# Successive changes to a nanobody against a two-component response regulator from Bacillota

The target was a two-component response regulator from Bacillota, of which the sequence shown may be a single domain: MNRLAYKNRSEVGFIDFDKIIFIEKLQNKTIIHTKNNEIEIHSSLNSVYDKLDKEIFIRTHRSYIVNINHIKKIIPWGQKTYRIIFKGIDEDALFSYERYKDFKDKVCQF

The starting binder was a nanobody, its residues numbered sequentially along the chain shown: QVQLVESGGGLVQPGRSLRLSCAASGYTISGSASAWYRQAPGKQRELVASIIDADEINYADSVKGRFTISRDNGKNTVYLQMNSLKPEDTAVYYCNVRLGRYWGQGTQVTVSS

Computed backbone of the complex, before any changes:
């Protein structure tokens, strides 16, 4: 199934994986970012990650889960972190240094 | 409405120190990334330092060992302690929170021999 089931104060909902750009932990809340809106959900970032297709989604940082199909570019941000720029939205995510090395070793052909 | 107000800039002699402050209102800075950038005349804005949480801090090579980023969540304020200032540190310094989303107006730092 290519959908994430979620629950928050307002609803129980379903969202297609391809509509999810990234998911973040922000101020003890878990927030799903789409092209059109942000959805706060009750699940933890770890719990959400367990439900996601790992061929599409990567835990890029302890505070971020990213859909690789929405990445526009990844640029250095200081010495220990990379900034992830997405297609079609202004919000960014982070890639930790160690997780970025793992990403390059596993999925990137250079 | 999110506002970031920088202060603490000024004119100083080489080797001296300054402390920049960025007070945020309308947004709680704890739990998200905060950063200082700088822009010298005719140059692109560059990252100086970032703090993501208590244990994830980054510095540009040119300031490492001289500058220290910190924040006080109780005052909702980000700081940049700048020691051993050099003329090449002359720039407008900008506070940034939420990974490039919110910016302050900038504060001028001039290091003049």
């Amino acid at each position: 199934m290519n959908r994430l089931a979620y629950k928050n104060r307002s609803e129980v909902g379903f969202i297609d994986f391809d509509k999810i750009i990234f998911i973040e932990k922000l101020q003890n809340k878990t927030i799903i970012h789409t092209k059109n809106n942000e959805i706060e959900i009750h699940s933890s970032l770890n719990s959400v990650y367990d439900k996601l297709d790992k061929e599409i989604f990567i835990r890029t940082h302890r505070s971020y889960i990213v859909n690789i199909n929405h990445i526009k570019k990844i640029i250095p941000w200081g010495q220990k972190t990379y900034r992830i720029i997405f297609k079609g939205i202004d919000e960014d995510a982070l890639f930790s240094y160690e997780r970025y090395k793992d990403f390059k070793d596993k999925v990137c052909q250079f | 409405q999110v506002q970031l107000v920088e202060s603490g800039g000024g004119l100083v002699q080489p080797g001296r120190s300054l402390r920049l402050s960025c007070a945020a209102s309308g947004y709680t800075i704890s739990g998200s990334a905060s950063a200082w950038y700088r822009q010298a005349p005719g140059k692109q804005r560059e990252l100086v330092a970032s703090i993501i949480d208590a244990d994830e801090i980054n510095y540009a090579d040119s300031v490492k060992g001289r500058f220290t980023i910190s924040r006080d969540n109780g005052k909702n304020t980000v700081y940049l302690q700048m020691n051993s200032l050099k003329p090449e540190d002359t720039a407008v310094y900008y506070c940034n929170v939420r990974l490039g989303r919110y910016w302050g107006q900038g504060t001028q730092v001039t290091v003049s021999s």

All structures here were computed, and whether a change strengthened, weakened or preserved binding was likewise judged by computation, not by measurement.

## S30N

With S30N present, the binder's hold on the target was predicted to stay about the same. Position 30 lies in CDR1, and in the starting design S30 made only marginal contact with the target's Q27. N30 did no more. Both side chains are polar and uncharged, and the larger amide found no new partner, which probably explains the flat result. The starting design remained the incumbent, with S30 in place.

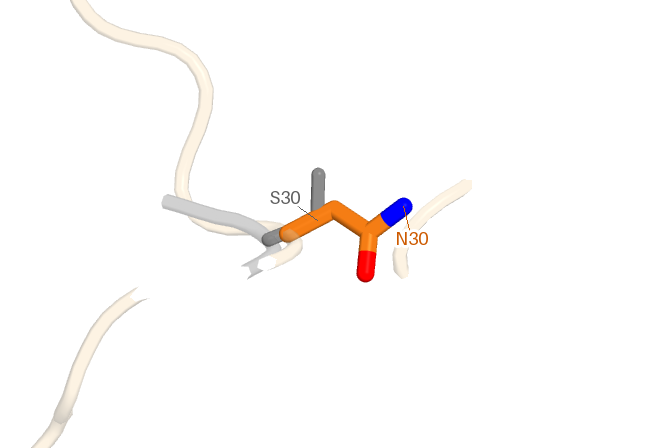
Close-up of S30N, with the old side chain in gray and the new one in orange; no residue of the target, which is coloured blue, is close enough to be drawn. Throughout, dashed lines are the polar contacts of just the one model drawn; some don't hold up in repeat predictions, and the text doesn't count them.

## D53L + N58L

The binder bearing D53L and N58L was predicted to engage the target less tightly than the incumbent did. Both positions are in CDR2. D53 had formed a salt bridge with the target's R62, while N58 had packed against G78 and K80 and hydrogen-bonded to the backbone of K80 and to T81. Neither leucine was placed reliably in the model. Leucine can replace neither a charge nor an amide's hydrogen bonds, so a loss of polar contacts is the likely reason, though the pair was tested together and the blame cannot be divided. Neither change was kept.

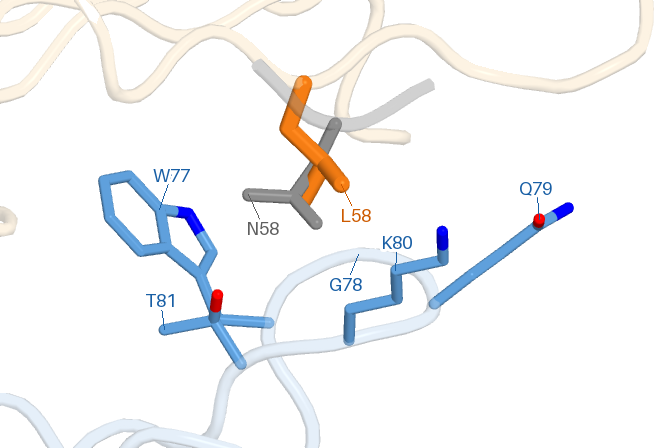
Close-up of N58L, with the target's W77, G78, Q79, K80 and T81.

## S50L

Predicted outcome for S50L: a loss of affinity. S50, in CDR2, had packed on the target's W77. The modelled position of L50 was too uncertain for its contacts to be read, so the structure offers no direct explanation. Leucine is much bulkier than serine, and one plausible inference is that the space beside W77 did not accommodate it. The incumbent kept S50.

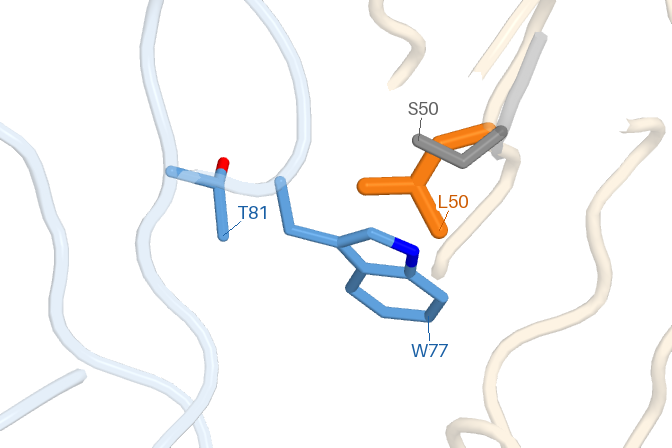
Close-up of S50L, with the target's W77 and T81.

## I52F

The effect of I52F on binding, relative to the incumbent, was a predicted improvement. I52 in CDR2 had packed on the target's W77 and L94. F52 kept the contact with L94, gave up the one with W77, and reached H61, S63 and Y64 instead. The broad aromatic ring probably suited this mixed surface, which offers two aromatic side chains, H61 and Y64, beside the aliphatic L94. The change was carried forward, and the design with F52 became the incumbent.

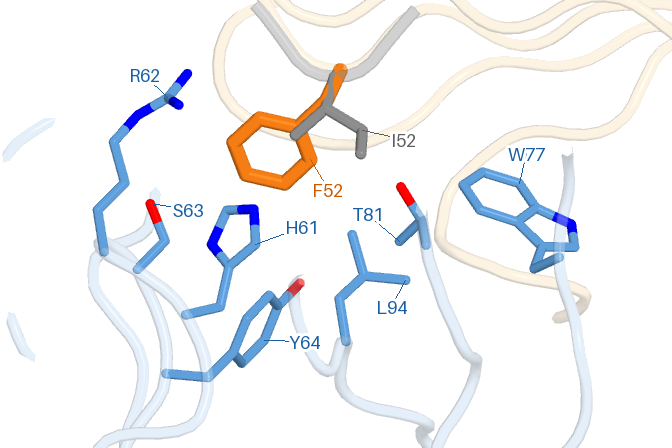
Close-up of I52F, with the target's H61, R62, S63, Y64, W77, T81 and L94.

## S50L with F52 in place

Binding of the target after S50L, now introduced beside F52, was predicted to deteriorate. S50 still packed on the target's W77 in the incumbent, and L50 again had no dependable placement. The substitution had therefore been predicted to weaken binding with either isoleucine or phenylalanine at position 52. That is consistent with leucine's bulk being the difficulty, although the model shows no specific clash. S50 stayed.

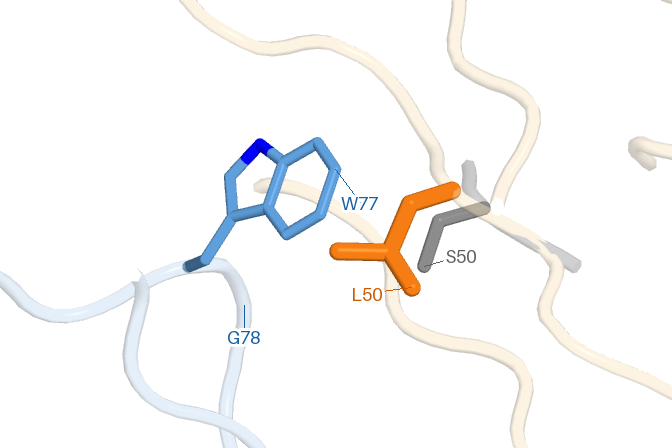
Close-up of S50L in the design bearing F52, with the target's W77 and G78.

## N58D

Once N58D was introduced, the predicted interaction between binder and target persisted essentially unaltered. N58 had packed on the target's G78 and hydrogen-bonded to the backbone of K80 and to T81. D58 lost the bond to T81, but it packed on G78 and Q79 and hydrogen-bonded to the backbone of both Q79 and K80. Aspartate is close to asparagine in size and is also polar, so one set of hydrogen bonds probably made up for the other. With no gain predicted, N58 was retained.

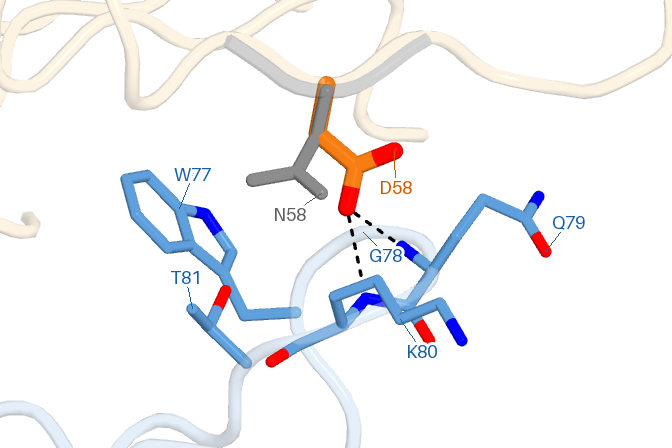
Close-up of N58D, with the target's W77, G78, Q79, K80 and T81.

## R98Y

With R98Y present, the binder's grip on the target was expected to remain about as it was. R98, in CDR3, had formed a salt bridge with the target's E24. Y98 exchanged it for hydrogen bonds to E24 and H33 and for packing against E24, L26 and E91. Elsewhere, the binder's Y37 gained a hydrogen bond to the target's R83. Tyrosine carries no charge, but its hydroxyl and aromatic ring seem to have compensated for the lost salt bridge. The incumbent was unchanged and kept R98.

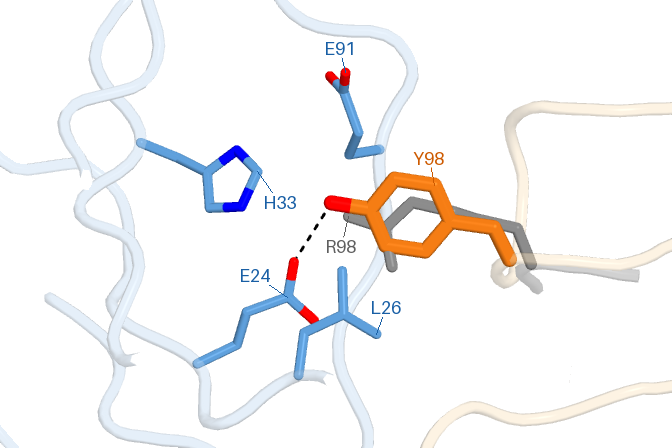
Close-up of R98Y, with the target's E24, L26, H33 and E91.

## S50T + R101K

The binder bearing S50T and R101K was predicted to engage the target far more tightly than the incumbent did. In CDR2, S50 had packed on the target's W77, and T50 did the same. In CDR3, R101 had packed on and formed a salt bridge with the target's E91, and K101 preserved both interactions. The listed contacts were thus identical before and after, and they do not account for so large a predicted gain. Nor can the gain be assigned to one change, since the two were made together. Both were carried forward into a new incumbent.

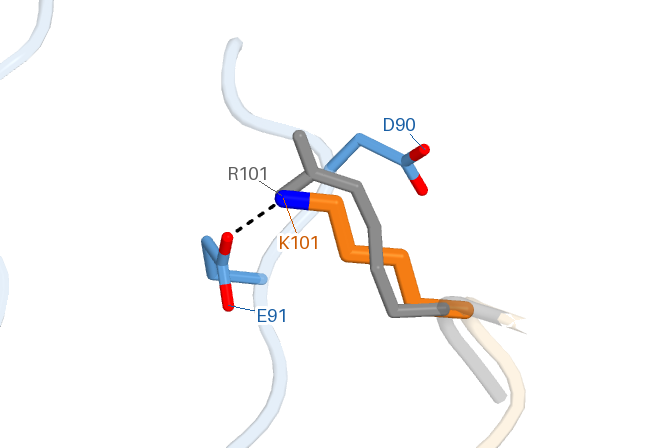
Close-up of R101K, with the target's D90 and E91.

## A35V

Predicted outcome for A35V: a large loss of affinity. A35, in CDR1, had packed on the target's W77, and V35 still did. The binder's E56 gained a hydrogen bond to the target's T81, but R98 lost a salt bridge with E91. Valine is larger than alanine and equally nonpolar, so crowding near W77 is a reasonable inference, with the lost salt bridge a possible consequence. A35 was retained.

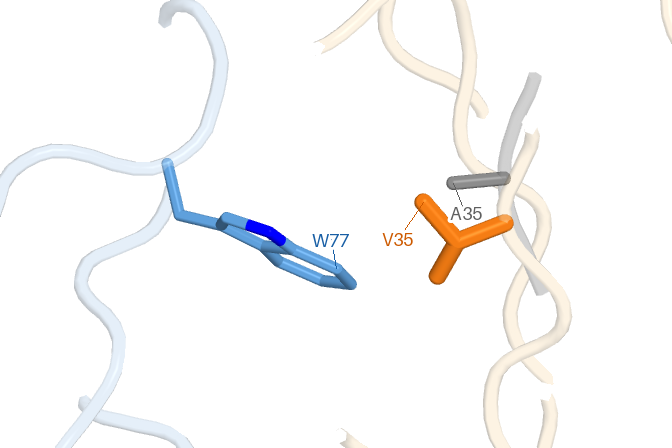
Close-up of A35V, with the target's W77.

## L99G

The effect of L99G on binding, relative to the incumbent, was a predicted reduction. L99, in CDR3, had packed on the target's W77, R83, D92, A93 and L94. G99 kept only a slight contact with D92. A new hydrogen bond from the backbone of the binder's G100 to D92 did not offset this, and F52 lost its packing on S63 while R98 lost its salt bridge with E91. Glycine has no side chain with which to fill a nonpolar contact, which is probably the main reason. L99 remained.

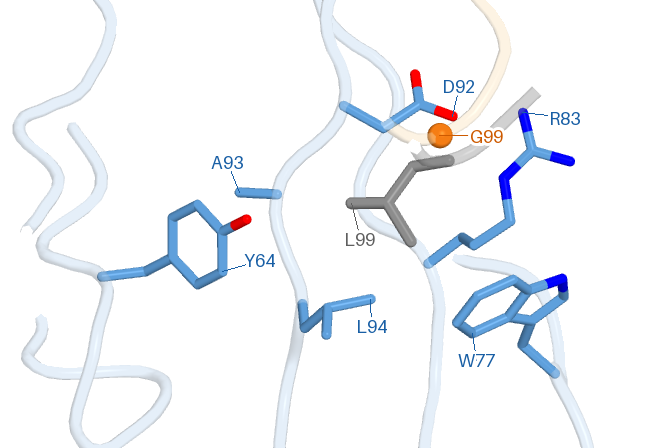
Close-up of L99G, with the target's Y64, W77, R83, D92, A93 and L94.

## T50Y

Binding of the target after T50Y was predicted to deteriorate severely. T50 had packed on the target's W77. Y50 kept that contact and added both packing and a hydrogen bond to T81. Even so, the binder's N58 lost its hydrogen bond to the backbone of K80, and R98 lost its salt bridge with E91. The local gains were evidently not enough, and tyrosine's size probably disturbed the surrounding interface. The incumbent kept T50.

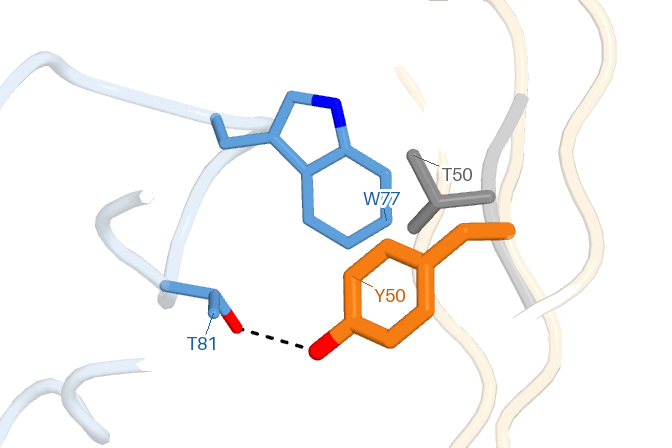
Close-up of T50Y, with the target's W77 and T81.

## A33L + K101R

Once A33L and K101R were introduced, the predicted interaction between binder and target weakened greatly. A33, in CDR1, had packed on the target's W77, while K101 in CDR3 had packed on and formed a salt bridge with E91. Neither replacement was positioned with confidence, so their new contacts are unknown. Arginine preserves lysine's positive charge, whereas leucine adds considerable bulk to alanine; crowding at position 33 is therefore a possible cause, but the pair does not isolate it. Both changes were dropped.

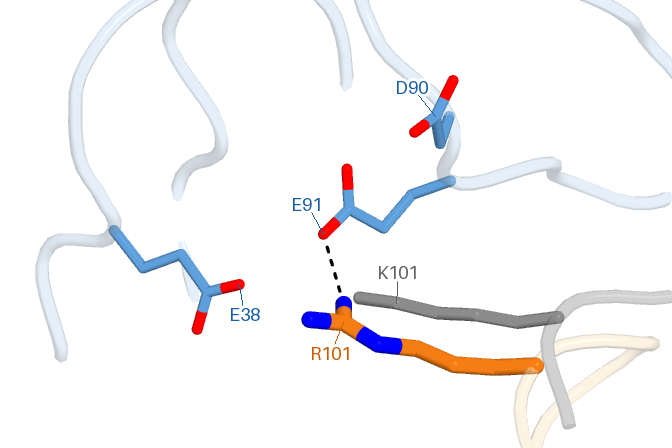
Close-up of K101R, with the target's D90, E91 and E38.

## S30R

With S30R present, the binder's hold on the target was predicted to be much the same. In the incumbent, the backbone of S30 hydrogen-bonded to the target's Q27, and the backbone of R30 made the same bond. Because that interaction does not use the side chain, the identity of the residue probably mattered little, and arginine's added charge found no partner on the target. S30 was kept.

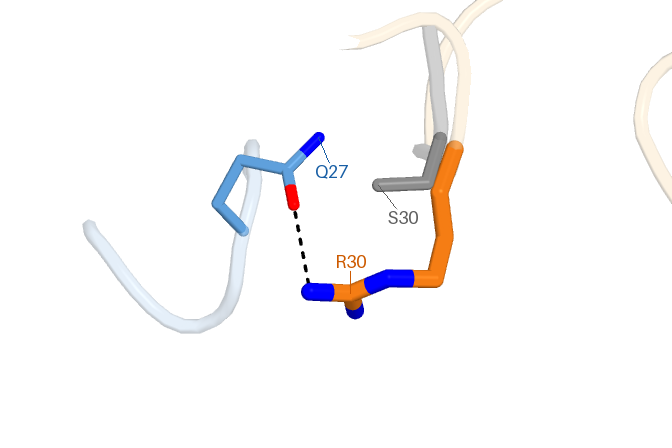
Close-up of S30R, with the target's Q27.

## T28Y + R98K

The binder bearing T28Y and R98K was predicted to engage the target less tightly than the incumbent did. T28, in CDR1, had packed on the target's Q27 and hydrogen-bonded to it through its backbone, and Y28 did both. R98 had formed salt bridges with E24 and E91, and K98 was modelled with the same two. The contacts therefore do not explain the loss, and the pair leaves open which change was responsible. T28 and R98 stayed.

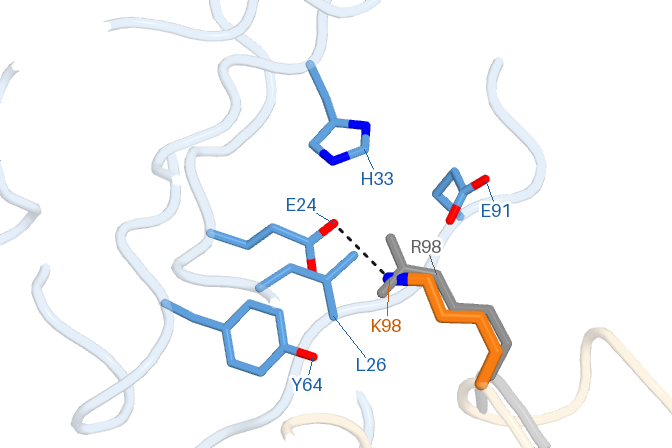
Close-up of R98K from the paired design, with the target's E24, L26, H33, Y64 and E91.

## A33G

Predicted outcome for A33G: a gain of affinity. A33 had packed on the target's W77, whereas G33 only grazed it. Elsewhere in the binder, F52 gained packing on the target's Y64, and K101 gained a salt bridge with D90. Removing even a methyl group may have relieved crowding near W77 and let these neighbours settle, though that remains an inference. The change was carried forward, and the design with G33 became the incumbent.

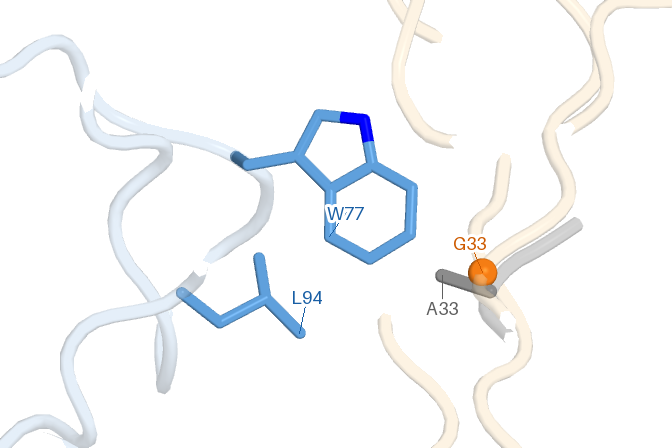
Close-up of A33G, with the target's W77 and L94.

## T50I

The effect of T50I on binding, relative to the incumbent, was a large predicted reduction. T50 had packed on the target's W77; I50 packed on both W77 and L94. Several contacts shifted around it. N58 gained packing on W77, R98 a salt bridge with E38, and L99 a backbone hydrogen bond with D92. Against these, S30 lost its backbone bond to Q27, A35 its packing on W77, and Y37 its hydrogen bond to W77. The bulkier, wholly nonpolar side chain probably unsettled the fit around W77. T50 was retained.

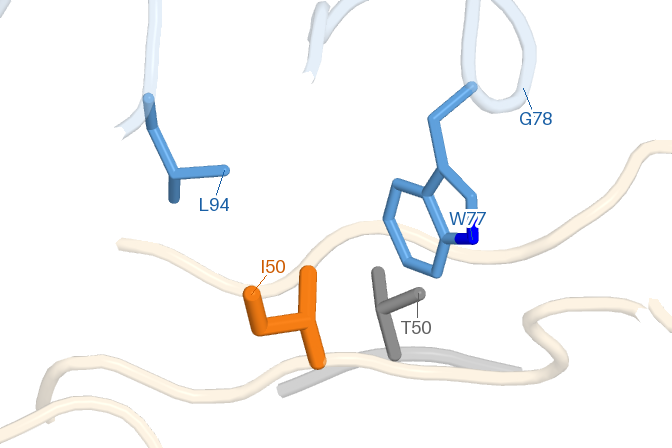
Close-up of T50I, with the target's W77, G78 and L94.

## R98K

Binding of the target after R98K alone was predicted to deteriorate. R98 had formed salt bridges with the target's E24 and E91, and K98 kept only the one with E91. Lysine has the same charge as arginine but is shorter and has fewer groups able to hydrogen-bond, which may have left E24 poorly satisfied. R98 stayed in the incumbent.

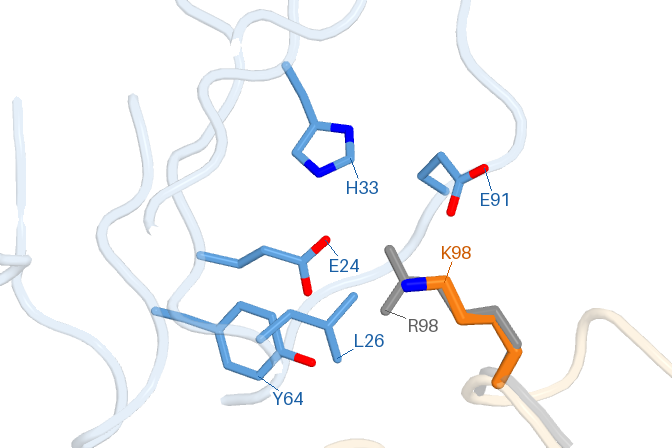
Close-up of R98K as a single change, with the target's E24, L26, H33, Y64 and E91.

## T50F

Once T50F was introduced, the predicted interaction between binder and target weakened greatly. F50 kept T50's packing on the target's W77 and added L94. The binder's Y37 exchanged its hydrogen bond to W77 for packing, and K64 gained a hydrogen bond to Q79, but A35 lost its contact with W77 and R98 its salt bridge with E91. Extra nonpolar contact at position 50 again came with losses nearby, probably because the large ring was hard to accommodate. T50 remained.

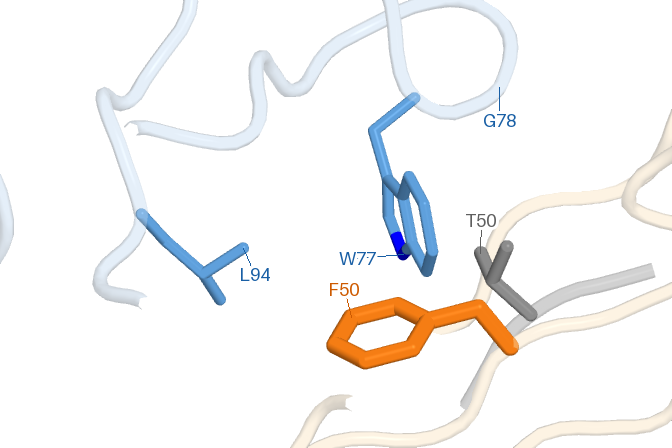
Close-up of T50F, with the target's W77, G78 and L94.

## G33R

With G33R present, the binder's hold on the target was predicted to loosen greatly. G33 had made only fleeting contact with the target's W77, and R33 could not be placed with confidence, so no new contact can be credited or blamed. Arginine is long and charged, and a tight, largely nonpolar setting near W77 would probably not suit it. G33 was kept.

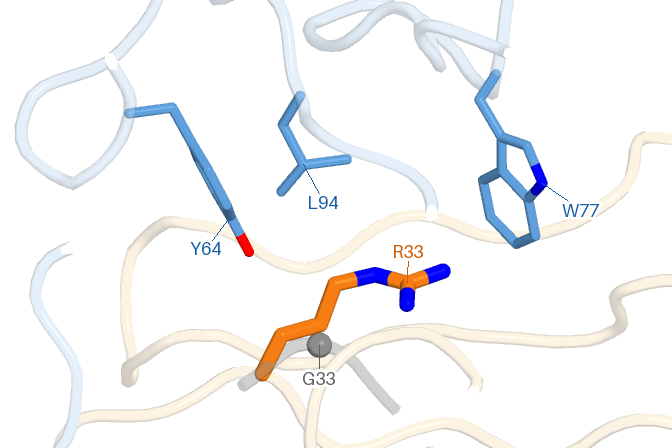
Close-up of G33R, with the target's Y64, W77 and L94.

## The best design overall

The best design by prediction was the last incumbent, which combined A33G, S50T, I52F and R101K. Its computed binding was far stronger than that of the starting design, and its interface was modelled with confidence. Its sequence was: QVQLVESGGGLVQPGRSLRLSCAASGYTISGSGSAWYRQAPGKQRELVATIFDADEINYADSVKGRFTISRDNGKNTVYLQMNSLKPEDTAVYYCNVRLGKYWGQGTQVTVSS

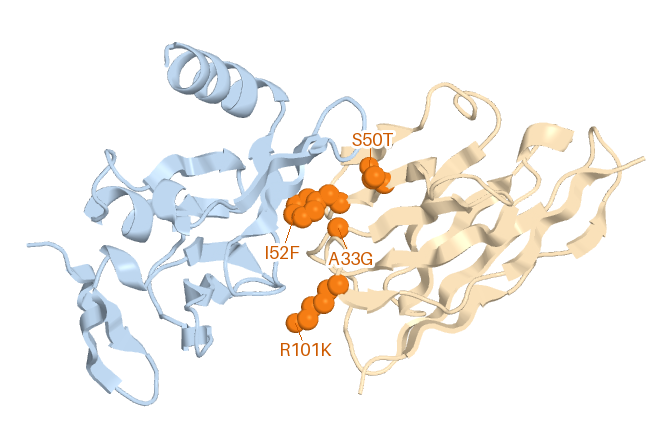
The whole final complex, with the target in pale blue, the binder in pale orange, and the side chains that differ from the start shown as orange spheres.

## What this target wants from a binder

The predictions favor a binder that surrounds the target's W77 with small side chains. At position 33, glycine was preferred to alanine, and arginine was strongly disfavored. At position 35, alanine was much preferred to valine. At position 50, threonine came in with a large predicted gain, though alongside R101K, so its own share is unknown. Leucine, isoleucine, phenylalanine and tyrosine were all unfavorable there, even when they added contacts.

Larger nonpolar side chains belong to either side of that spot. Phenylalanine at position 52 was favored over isoleucine, and in the final model it packed on the target's H61, R62, S63, Y64 and L94. Leucine at position 99 covered W77, R83, D92, A93 and L94, and cutting it back to glycine was costly.

The target's acidic residues, E24, D90 and E91, call for basic partners in CDR3. Arginine at position 98 was favored over lysine, so charge alone did not suffice; tyrosine matched arginine in an earlier background. Lysine at position 101 met D90 and E91 in the final model, but its advantage over arginine was never tested in isolation.

At position 58, a polar side chain able to reach the backbone of Q79 and K80 was suitable, whether asparagine or aspartate. Leucine there was tried only together with D53L, a pair best avoided. Position 30 tolerated serine, asparagine and arginine alike, so it offers little leverage. Above all, the predictions advise against adding bulk beside W77 merely to gain contact.